A nanobody against a YafQ family toxin

An aspartate on one of the target's helices lay at the center of this site, with acidic neighbors on the same helical face and a strand close by. The target was a YafQ family toxin of a type II toxin-antitoxin system from Actinomycetota, and the binder was a 123-residue nanobody. Every structure and effect described here was computed, and none was confirmed by experiment.

Target sequence: MLRVAYTAKFQRDVKRLKKKHYDLGPLEALIDLVAQNTPEALEELRRRHNMHDLKGEWSGSRECHVANAGDWLVIWRDEDTFVIFQRTGSHDDLFR

Starting nanobody: QVQLQESGGGLVQAGGSLRLSCAASERTFSDYFMGWFRQAPGREREFLAQIDKSGRDTYYAESVKDRTTISRDNAKNTVYLEMNNLNADDTGIYFCAAWKIDLSVNGPIKFYWGQGTQVTVSS

Folding the sequences together gives this model.
């Protein structure tokens, strides 16, 4: 299981979601899958969470959907034995 | 500090079923992911199944997915493993584990482990 880190922007995003009364349980479950970094966890992320690589200014980062039918995204970057969570929120919040 | 105790191990005939329980001595049991792992002699510990805090989302190792069920009862602070159609390769020590995701803490995710229960499959 990889070690986890959260950027200052990610922490501000989480505070915003808490103020909006989001249930953070699904976010925690997704973070757990990313940190596992097993073939099975990665397959789950691809199939059920639409995981894919980002391009342009986000090159080297990945995103997935926290919930099946919602506009709730997570962006992270893999660095050696760490996964660094960069942003979370709606598509408009992250990509304006 | 989460203390975990597995039970329900022992001798099982090939083709039979395994039903394990893991009791937690933690008031905030519902804050934890729970999982089951096993270890055969001379091998690395192997992931079998995990369940989220709510009990709604489950995840299984591909090798056991078709014959394994994890469940939890947060009122009883207990997680369960059922595995059917056992064979000799299922022999080993079965461990339950607990961990949680803290969005304010960087570093390794802390796992708490039970002491394990021996399961032996005879032919």
């Amino acid at each position: 299981m990889l070690r986890v880190a959260y950027t200052a922007k990610f922490q501000r995003d989480v505070k915003r979601l808490k103020k909006k009364h989001y249930d953070l349980g699904p976010l925690e479950a997704l973070i757990d899958l990313v940190a596992q970094n097993t073939p099975e966890a990665l397959e789950e992320l691809r199939r059920r969470h639409n995981m894919h690589d980002l391009k342009g200014e986000w090159s080297g980062s990945r995103e997935c959907h926290v919930a099946n039918a919602g506009d709730w995204l997570v962006i992270w970057r893999d660095e050696d034995t760490f996964v660094i969570f960069q942003r979370t929120g709606s598509h408009d919040d992250l990509f304006r | 500090q989460v203390q975990l105790q597995e039970s329900g191990g022992g001798l099982v005939q090939a083709g039979g079923s395994l039903r394990l329980s893991c009791a937690a001595s933690e008031r905030t049991f519902s804050d934890y992911f729970m999982g089951w792992f096993r270890q055969a002699p001379g091998r690395e510990r192997e992931f079998l199944a995990q369940i989220d805090k709510s009990g709604r989302d489950t995840y299984y190792a591909e090798s056991v997915k078709d014959r394994t069920t994890i469940s939890r009862d947060n009122a009883k602070n207990t997680v369960y493993l059922e595995m059917n159609n056992l064979n000799a390769d299922d022999t080993g020590i079965y461990f339950c584990a607990a961990w949680k995701i803290d969005l304010s803490v960087n570093g390794p995710i802390k796992f708490y482990w039970g002491q394990g229960t021996q399961v032996t499959v005879s032919s």

Residues are numbered sequentially along each chain, without an antibody numbering scheme. In the starting model, the aspartate, target D32, was surrounded by binder F33, Q50, W99 and I101, while CDR3 ran along the target's N-terminal strand. Each variant was compared with the parent, the best design up to that point.

F33→Q and I101→K changed binder residues that lay against target E28 and D32, with F33 also reaching A29 and I101 reaching I31. The variant showed greatly reduced predicted binding. It could not be placed reliably on the target. Although this surface is acidic, it may need nonpolar cover more than it needs polar partners.

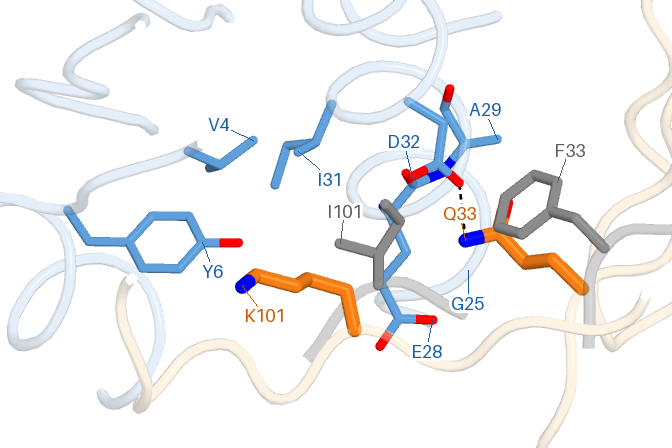
I101→K and F33→Q near target E28, I31 and D32, with old side chains in gray, new ones in orange and target residues in blue. These views use one predicted model apiece and draw its polar contacts as dashes; only those that persist from model to model count as bonds in the text.

Y59→M replaced a tyrosine hydrogen-bonded to the backbone of target E40 and A41, and L103→Q a leucine resting on target Y6 and V14. With both introduced, binding was predicted to weaken sharply. No dependable complex emerged. Methionine lacks the hydroxyl, and glutamine brings an amide to a hydrophobic patch, so either could have been responsible.

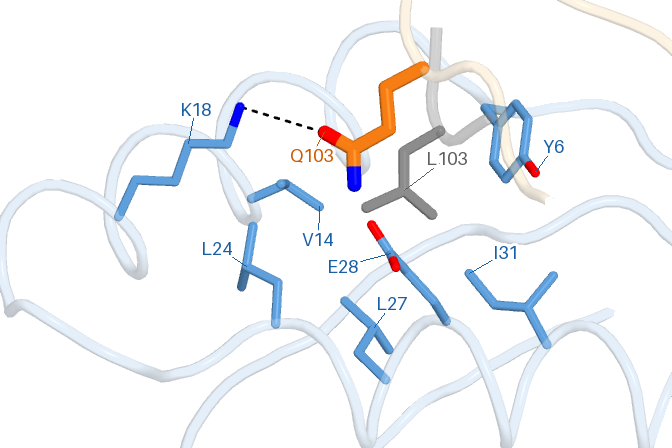
L103→Q among target Y6, V14, L27 and I31.

F33→R removed the ring covering target E28, A29 and D32, while N106→M replaced a residue that touched target A5 and hydrogen-bonded to the Y6 backbone. The computed verdict was much worse. The binder's placement was uncertain, suggesting that a positive charge near the acids could not make up for losing the ring, the asparagine or both.

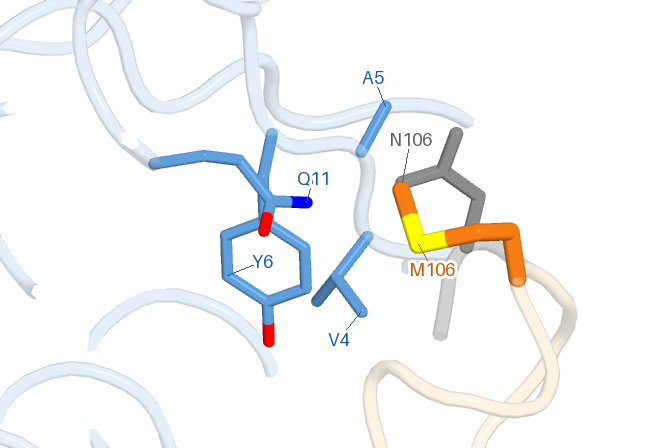
N106→M beside target A5 and Y6, with the variant laid onto the parent's pose.

L103→V shortened the side chain on target Y6 and V14, and G107→E replaced a glycine whose backbone hydrogen-bonded to that of target V4. The variant showed far weaker predicted binding and had no trustworthy pose. Valine may have fallen short of the patch, or glutamate may have crowded the closely paired backbones.

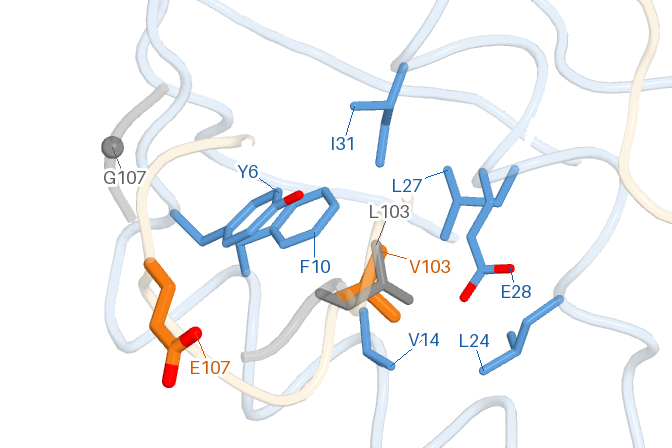
L103→V and G107→E, with target Y6, F10, V14 and I31 drawn.

D57→R changed a CDR2 residue with no consistent target contact, and L103→I reshaped the side chain on target Y6 and V14. Together they were predicted to improve binding, and the variant became the parent. R57 reached target P26. I103 kept the leucine's partners, added target F10 and I31, and hydrogen-bonded through backbone to Q11. A better hydrophobic fit and a charge better suited to an acidic surface were both plausible, but their shares could not be separated.

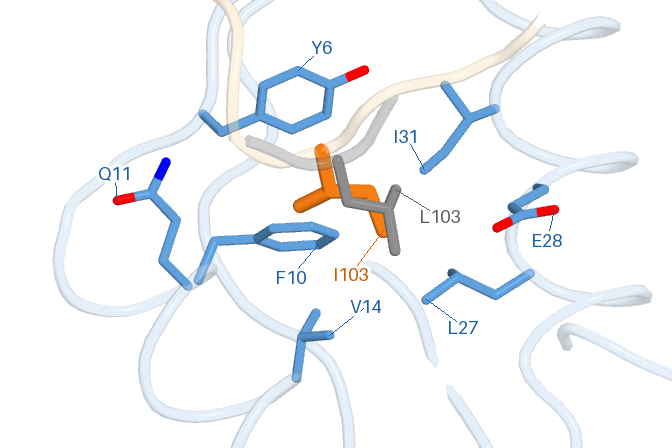
L103→I among target Y6, F10, Q11, V14 and I31.

N106→G and G107→N swapped the neighbors that held target A5 and the backbones of Y6 and V4. The modelled verdict was a large loss, with no reliable placement. The loop's composition was unchanged, so the exact position of the glycine, the asparagine or both evidently mattered.

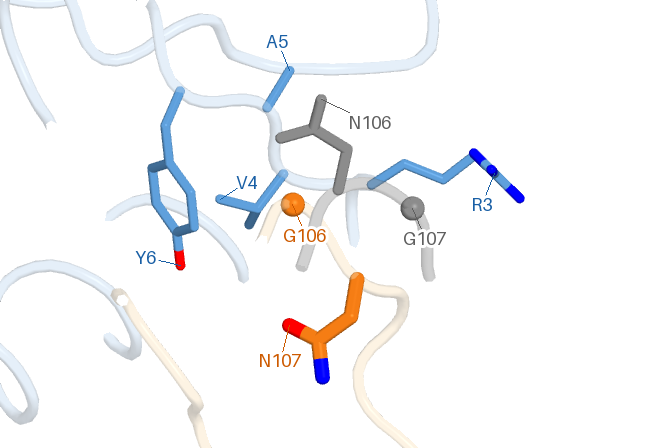
N106→G and G107→N along target R3, V4, A5 and Y6.

R57→K altered the contact with target P26, and Y59→H replaced the ring that touched target E40 and A41 and bonded to their backbone. The variant showed reduced predicted binding. K57 hydrogen-bonded to target H49, while H59 lay against L33 and E40 and bonded to E44. The tyrosine's backbone bonds were gone, and binder I103 lost target F10 and I31. The new polar contacts apparently did not repay those losses.

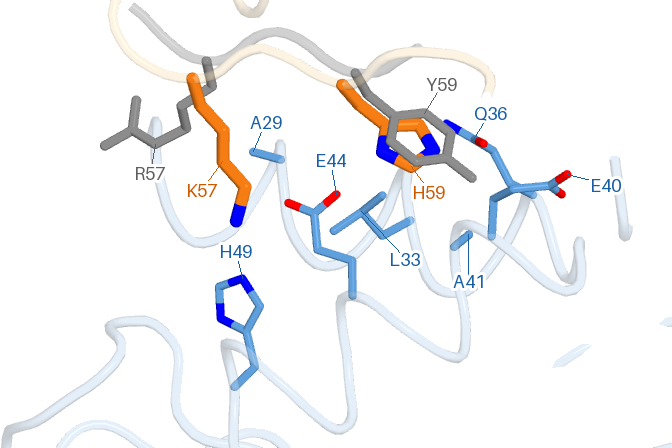
Y59→H and R57→K near target L33, E40, E44 and H49.

Q50→L replaced a glutamine hydrogen-bonded to target D32 and Q36, and R56→H an arginine that only grazed target D23. With these substitutions, binding was expected to weaken. L50 scarcely reached the glutamine's partners, and H56 made no lasting contact. Leucine may have suited this polar spot poorly, though removing a positive charge could also have contributed.

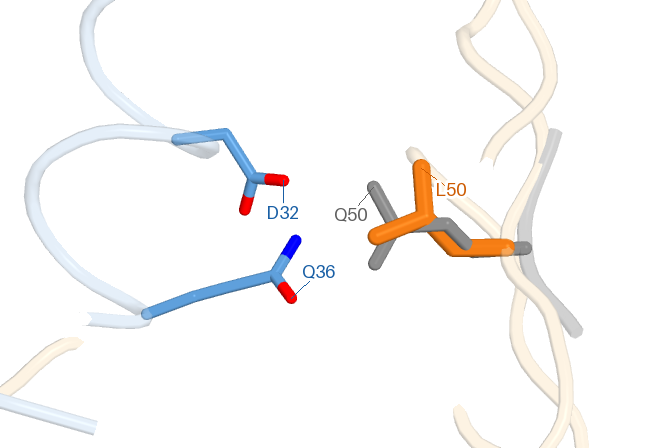
Q50→L facing target D32 and Q36.

R57→D reversed the charge beside target P26, and G107→S added a small side chain at the backbone pairing with target V4. The predicted verdict was far worse. D57 lost steady contact, and S107 only brushed V4, without the hydrogen bond. Because the starting design had tolerated D57, suspicion fell more on the serine, which probably disturbed the strand pairing.

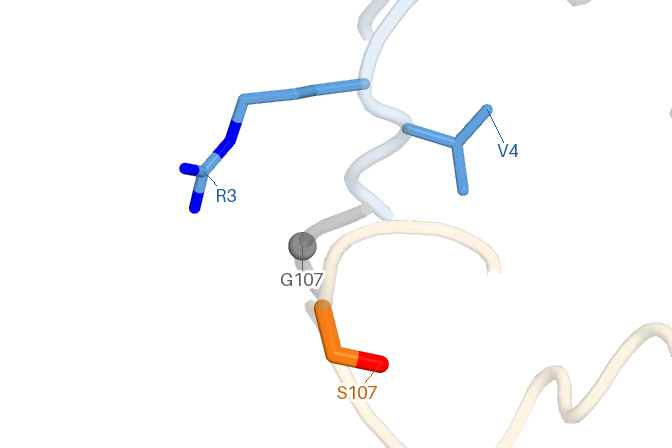
G107→S beside target R3 and V4.

I101→V trimmed the side chain on target E28, I31 and D32, and N106→S shortened the one at target A5 and the Y6 backbone. The variant showed weaker predicted binding. Both new residues kept their partners, and binder I103 gained target L27, so the contacts did not explain the decline. Smaller side chains may simply have filled the space less well.

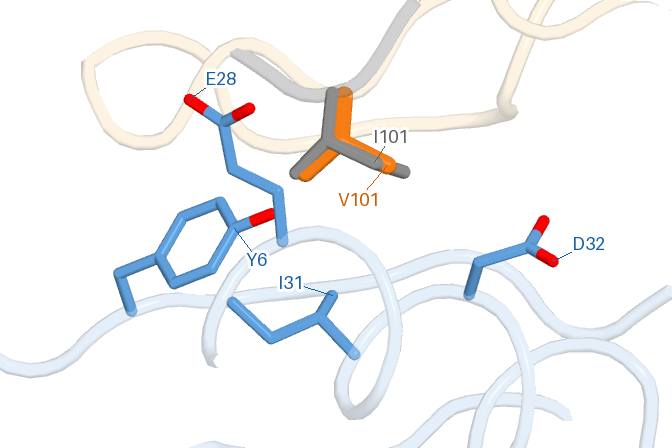
I101→V near target Y6, E28, I31 and D32.

Q50→P replaced the hydrogen-bond partner of target D32 and Q36, and F111→H changed the ring against target M1. With this pair, binding was predicted to improve, and the variant became the parent. P50 hardly touched D32, H111 stayed on M1, and binder I103 lost target I31. In the framework, however, binder F47 now met target Q36, and binder E62 made a backbone hydrogen bond to target E40. A small shift in seating may have produced the gain, which could not be assigned to either substitution. The glutamine's hydrogen bonds were evidently dispensable.

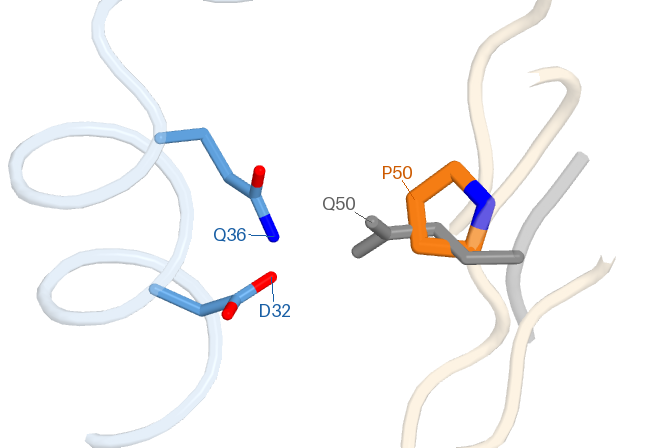
Q50→P facing target D32 and Q36.

K53→E changed the lysine in a salt bridge with target E28, and G107→D the glycine paired with target V4. The computed verdict was a steep decline, and the complex could not be modelled with confidence. Glutamate would be expected to repel E28, while aspartate could disrupt the backbone pairing. Either might have sufficed.

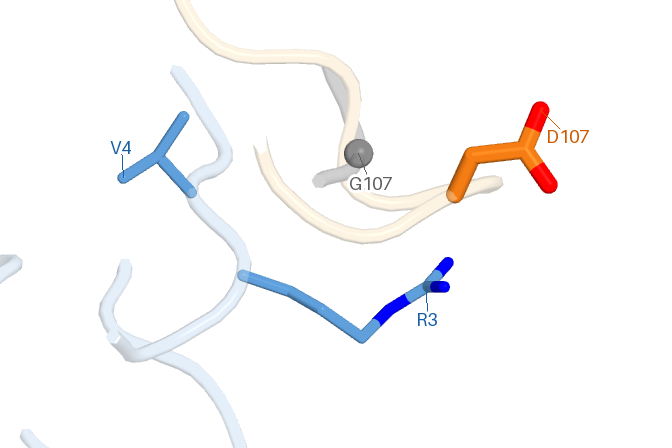
G107→D beside target R3 and V4, with the variant laid onto the parent's pose.

F33→Y added a hydroxyl to the ring over target E28, A29 and D32, and I101→P replaced the isoleucine on target E28, I31 and D32. The variant showed much poorer predicted binding, with no settled pose. Proline could have bent CDR3 out of shape, so this result said little about tyrosine alone.

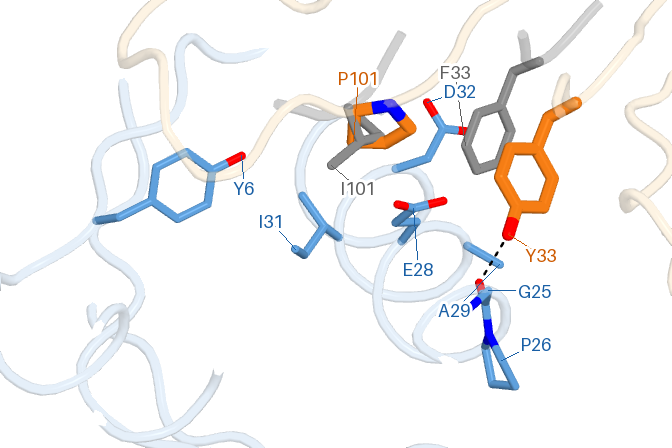
F33→Y and I101→P near target E28, A29, I31 and D32.

F33→I put an aliphatic side chain in place of the ring on target E28, A29 and D32, and S104→E changed a residue at the fringe of target Q11. Binding was predicted to stay about the same, and the parent was kept. I33 retained only D32, while E104 remained marginal. An aromatic ring thus seemed unnecessary at position 33, at least with another hydrophobic residue there.

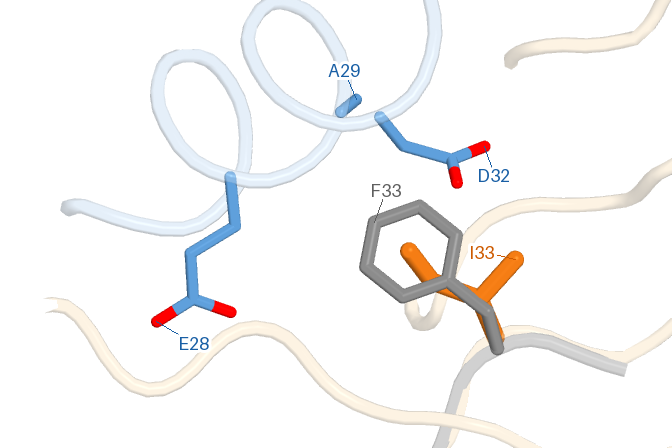
F33→I opposite target E28, A29 and D32.

T58→V changed a residue in glancing contact with target E44, and I101→F enlarged the one on target E28, I31 and D32. The modelled verdict was worse. V58 lay against target L33 and E44, and binder Y59 gained a hydrogen bond to target T38, but F101 lost E28. Taken with the valine variant, this suggested that position 101 was sized for isoleucine, although neither substitution was tested alone.

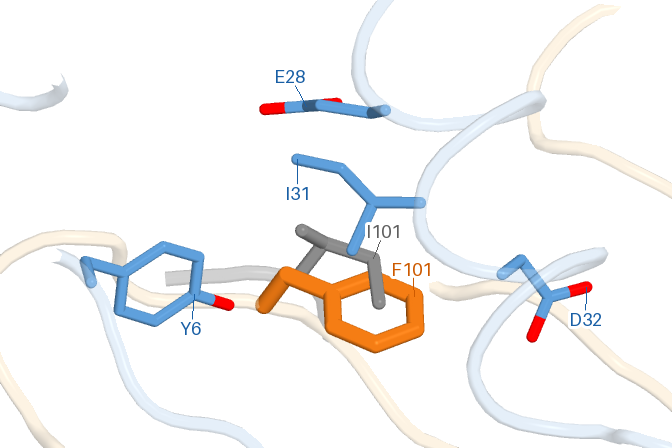
I101→F near target Y6, E28, I31 and D32.

D102→N neutralized a residue that just reached target Y6, and P108→D replaced the proline against target R3. The variant showed essentially unchanged predicted binding, so the parent stayed. N102 remained peripheral, D108 kept the R3 contact and added a salt bridge, and binder I103 regained target I31. The cost of stripping water from the charges, or of losing proline's rigidity, may have offset these gains.

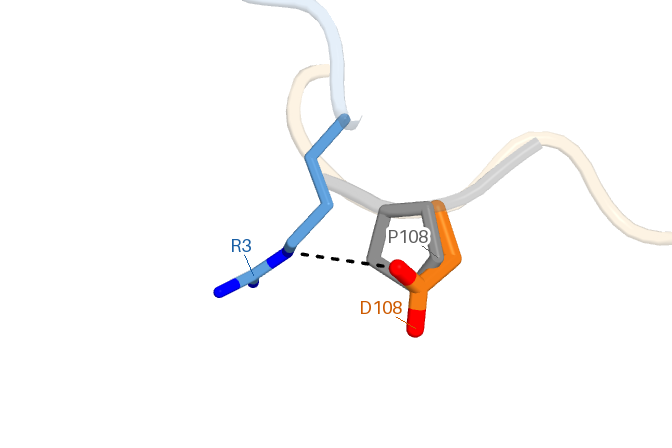
P108→D beside target R3.

Y59→F removed the hydroxyl from a ring that now rested on target L33, E40 and A41, and N106→L replaced the residue holding target A5 and the Y6 backbone. With both, binding was predicted to fall sharply. F59 traded A41 for E44, and L106 moved onto Y6 and Q11 without the hydrogen bond. Binder F47, P50 and R57 gained target M1, Q36 and L33, respectively, but binder F33 lost target E28, E62 lost its bond to E40, and W99 no longer pressed against D32. The binder seemed to have shifted, perhaps because leucine could not hold the strand as asparagine had.

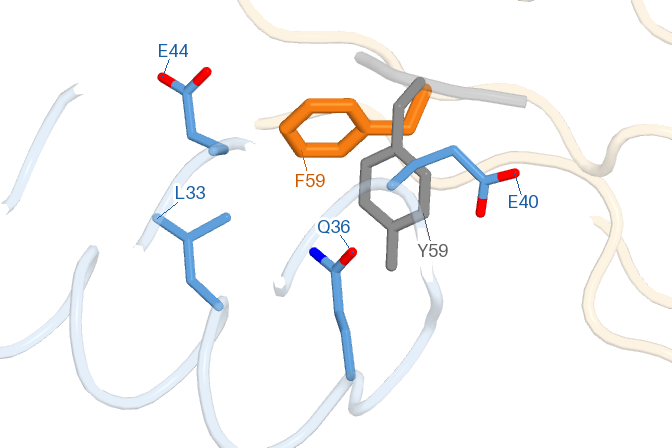
Y59→F near target L33, Q36, E40 and E44, with the parent laid onto the variant's pose.

The best design overall carried Q50→P, D57→R, L103→I and F111→H. Its predicted binding was far better than that of the starting nanobody, and its interface was modelled with confidence.

Final nanobody: QVQLQESGGGLVQAGGSLRLSCAASERTFSDYFMGWFRQAPGREREFLAPIDKSGRRTYYAESVKDRTTISRDNAKNTVYLEMNNLNADDTGIYFCAAWKIDISVNGPIKHYWGQGTQVTVSS

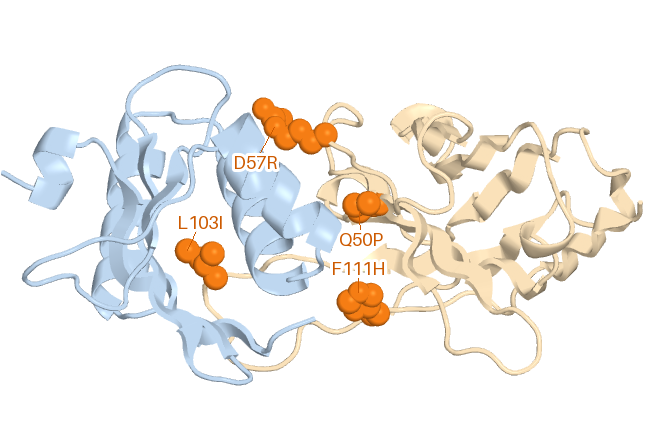
The whole final complex, with the target in pale blue, the binder in pale orange and side chains that differ from the start as orange spheres.

The predictions favored a CDR3 lying closely along the target's N-terminal strand. Binder G107 paired with the backbone of target V4, and every variant that replaced it fared far worse, though each carried a second substitution. Binder N106 held target A5 and Y6. Serine preserved those contacts in a weaker variant, while glycine, methionine and leucine all accompanied large predicted losses. Binder P108, I109 and H111 covered target R3, V4 and M1, with some latitude at positions 108 and 111.

On the helices, the predictions favored well-fitted hydrophobic side chains: binder I103 against target Y6, F10 and V14, I101 against target E28, I31 and D32, and phenylalanine or isoleucine at binder position 33. The best design met the target's acids with a hydrogen bond from binder W99 to D32 and a salt bridge from binder K53 to E28. It also kept binder R57 at target P26, Y59 over target L33, E40 and A41, and proline at position 50, with framework contacts nearby. The results argued against any side chain at binder position 107, charged or strongly polar residues at 33, 101 and 103, resizing I101, replacing Y59, or an acid at 53. An added hydrogen bond or salt bridge was no guarantee of better predicted binding.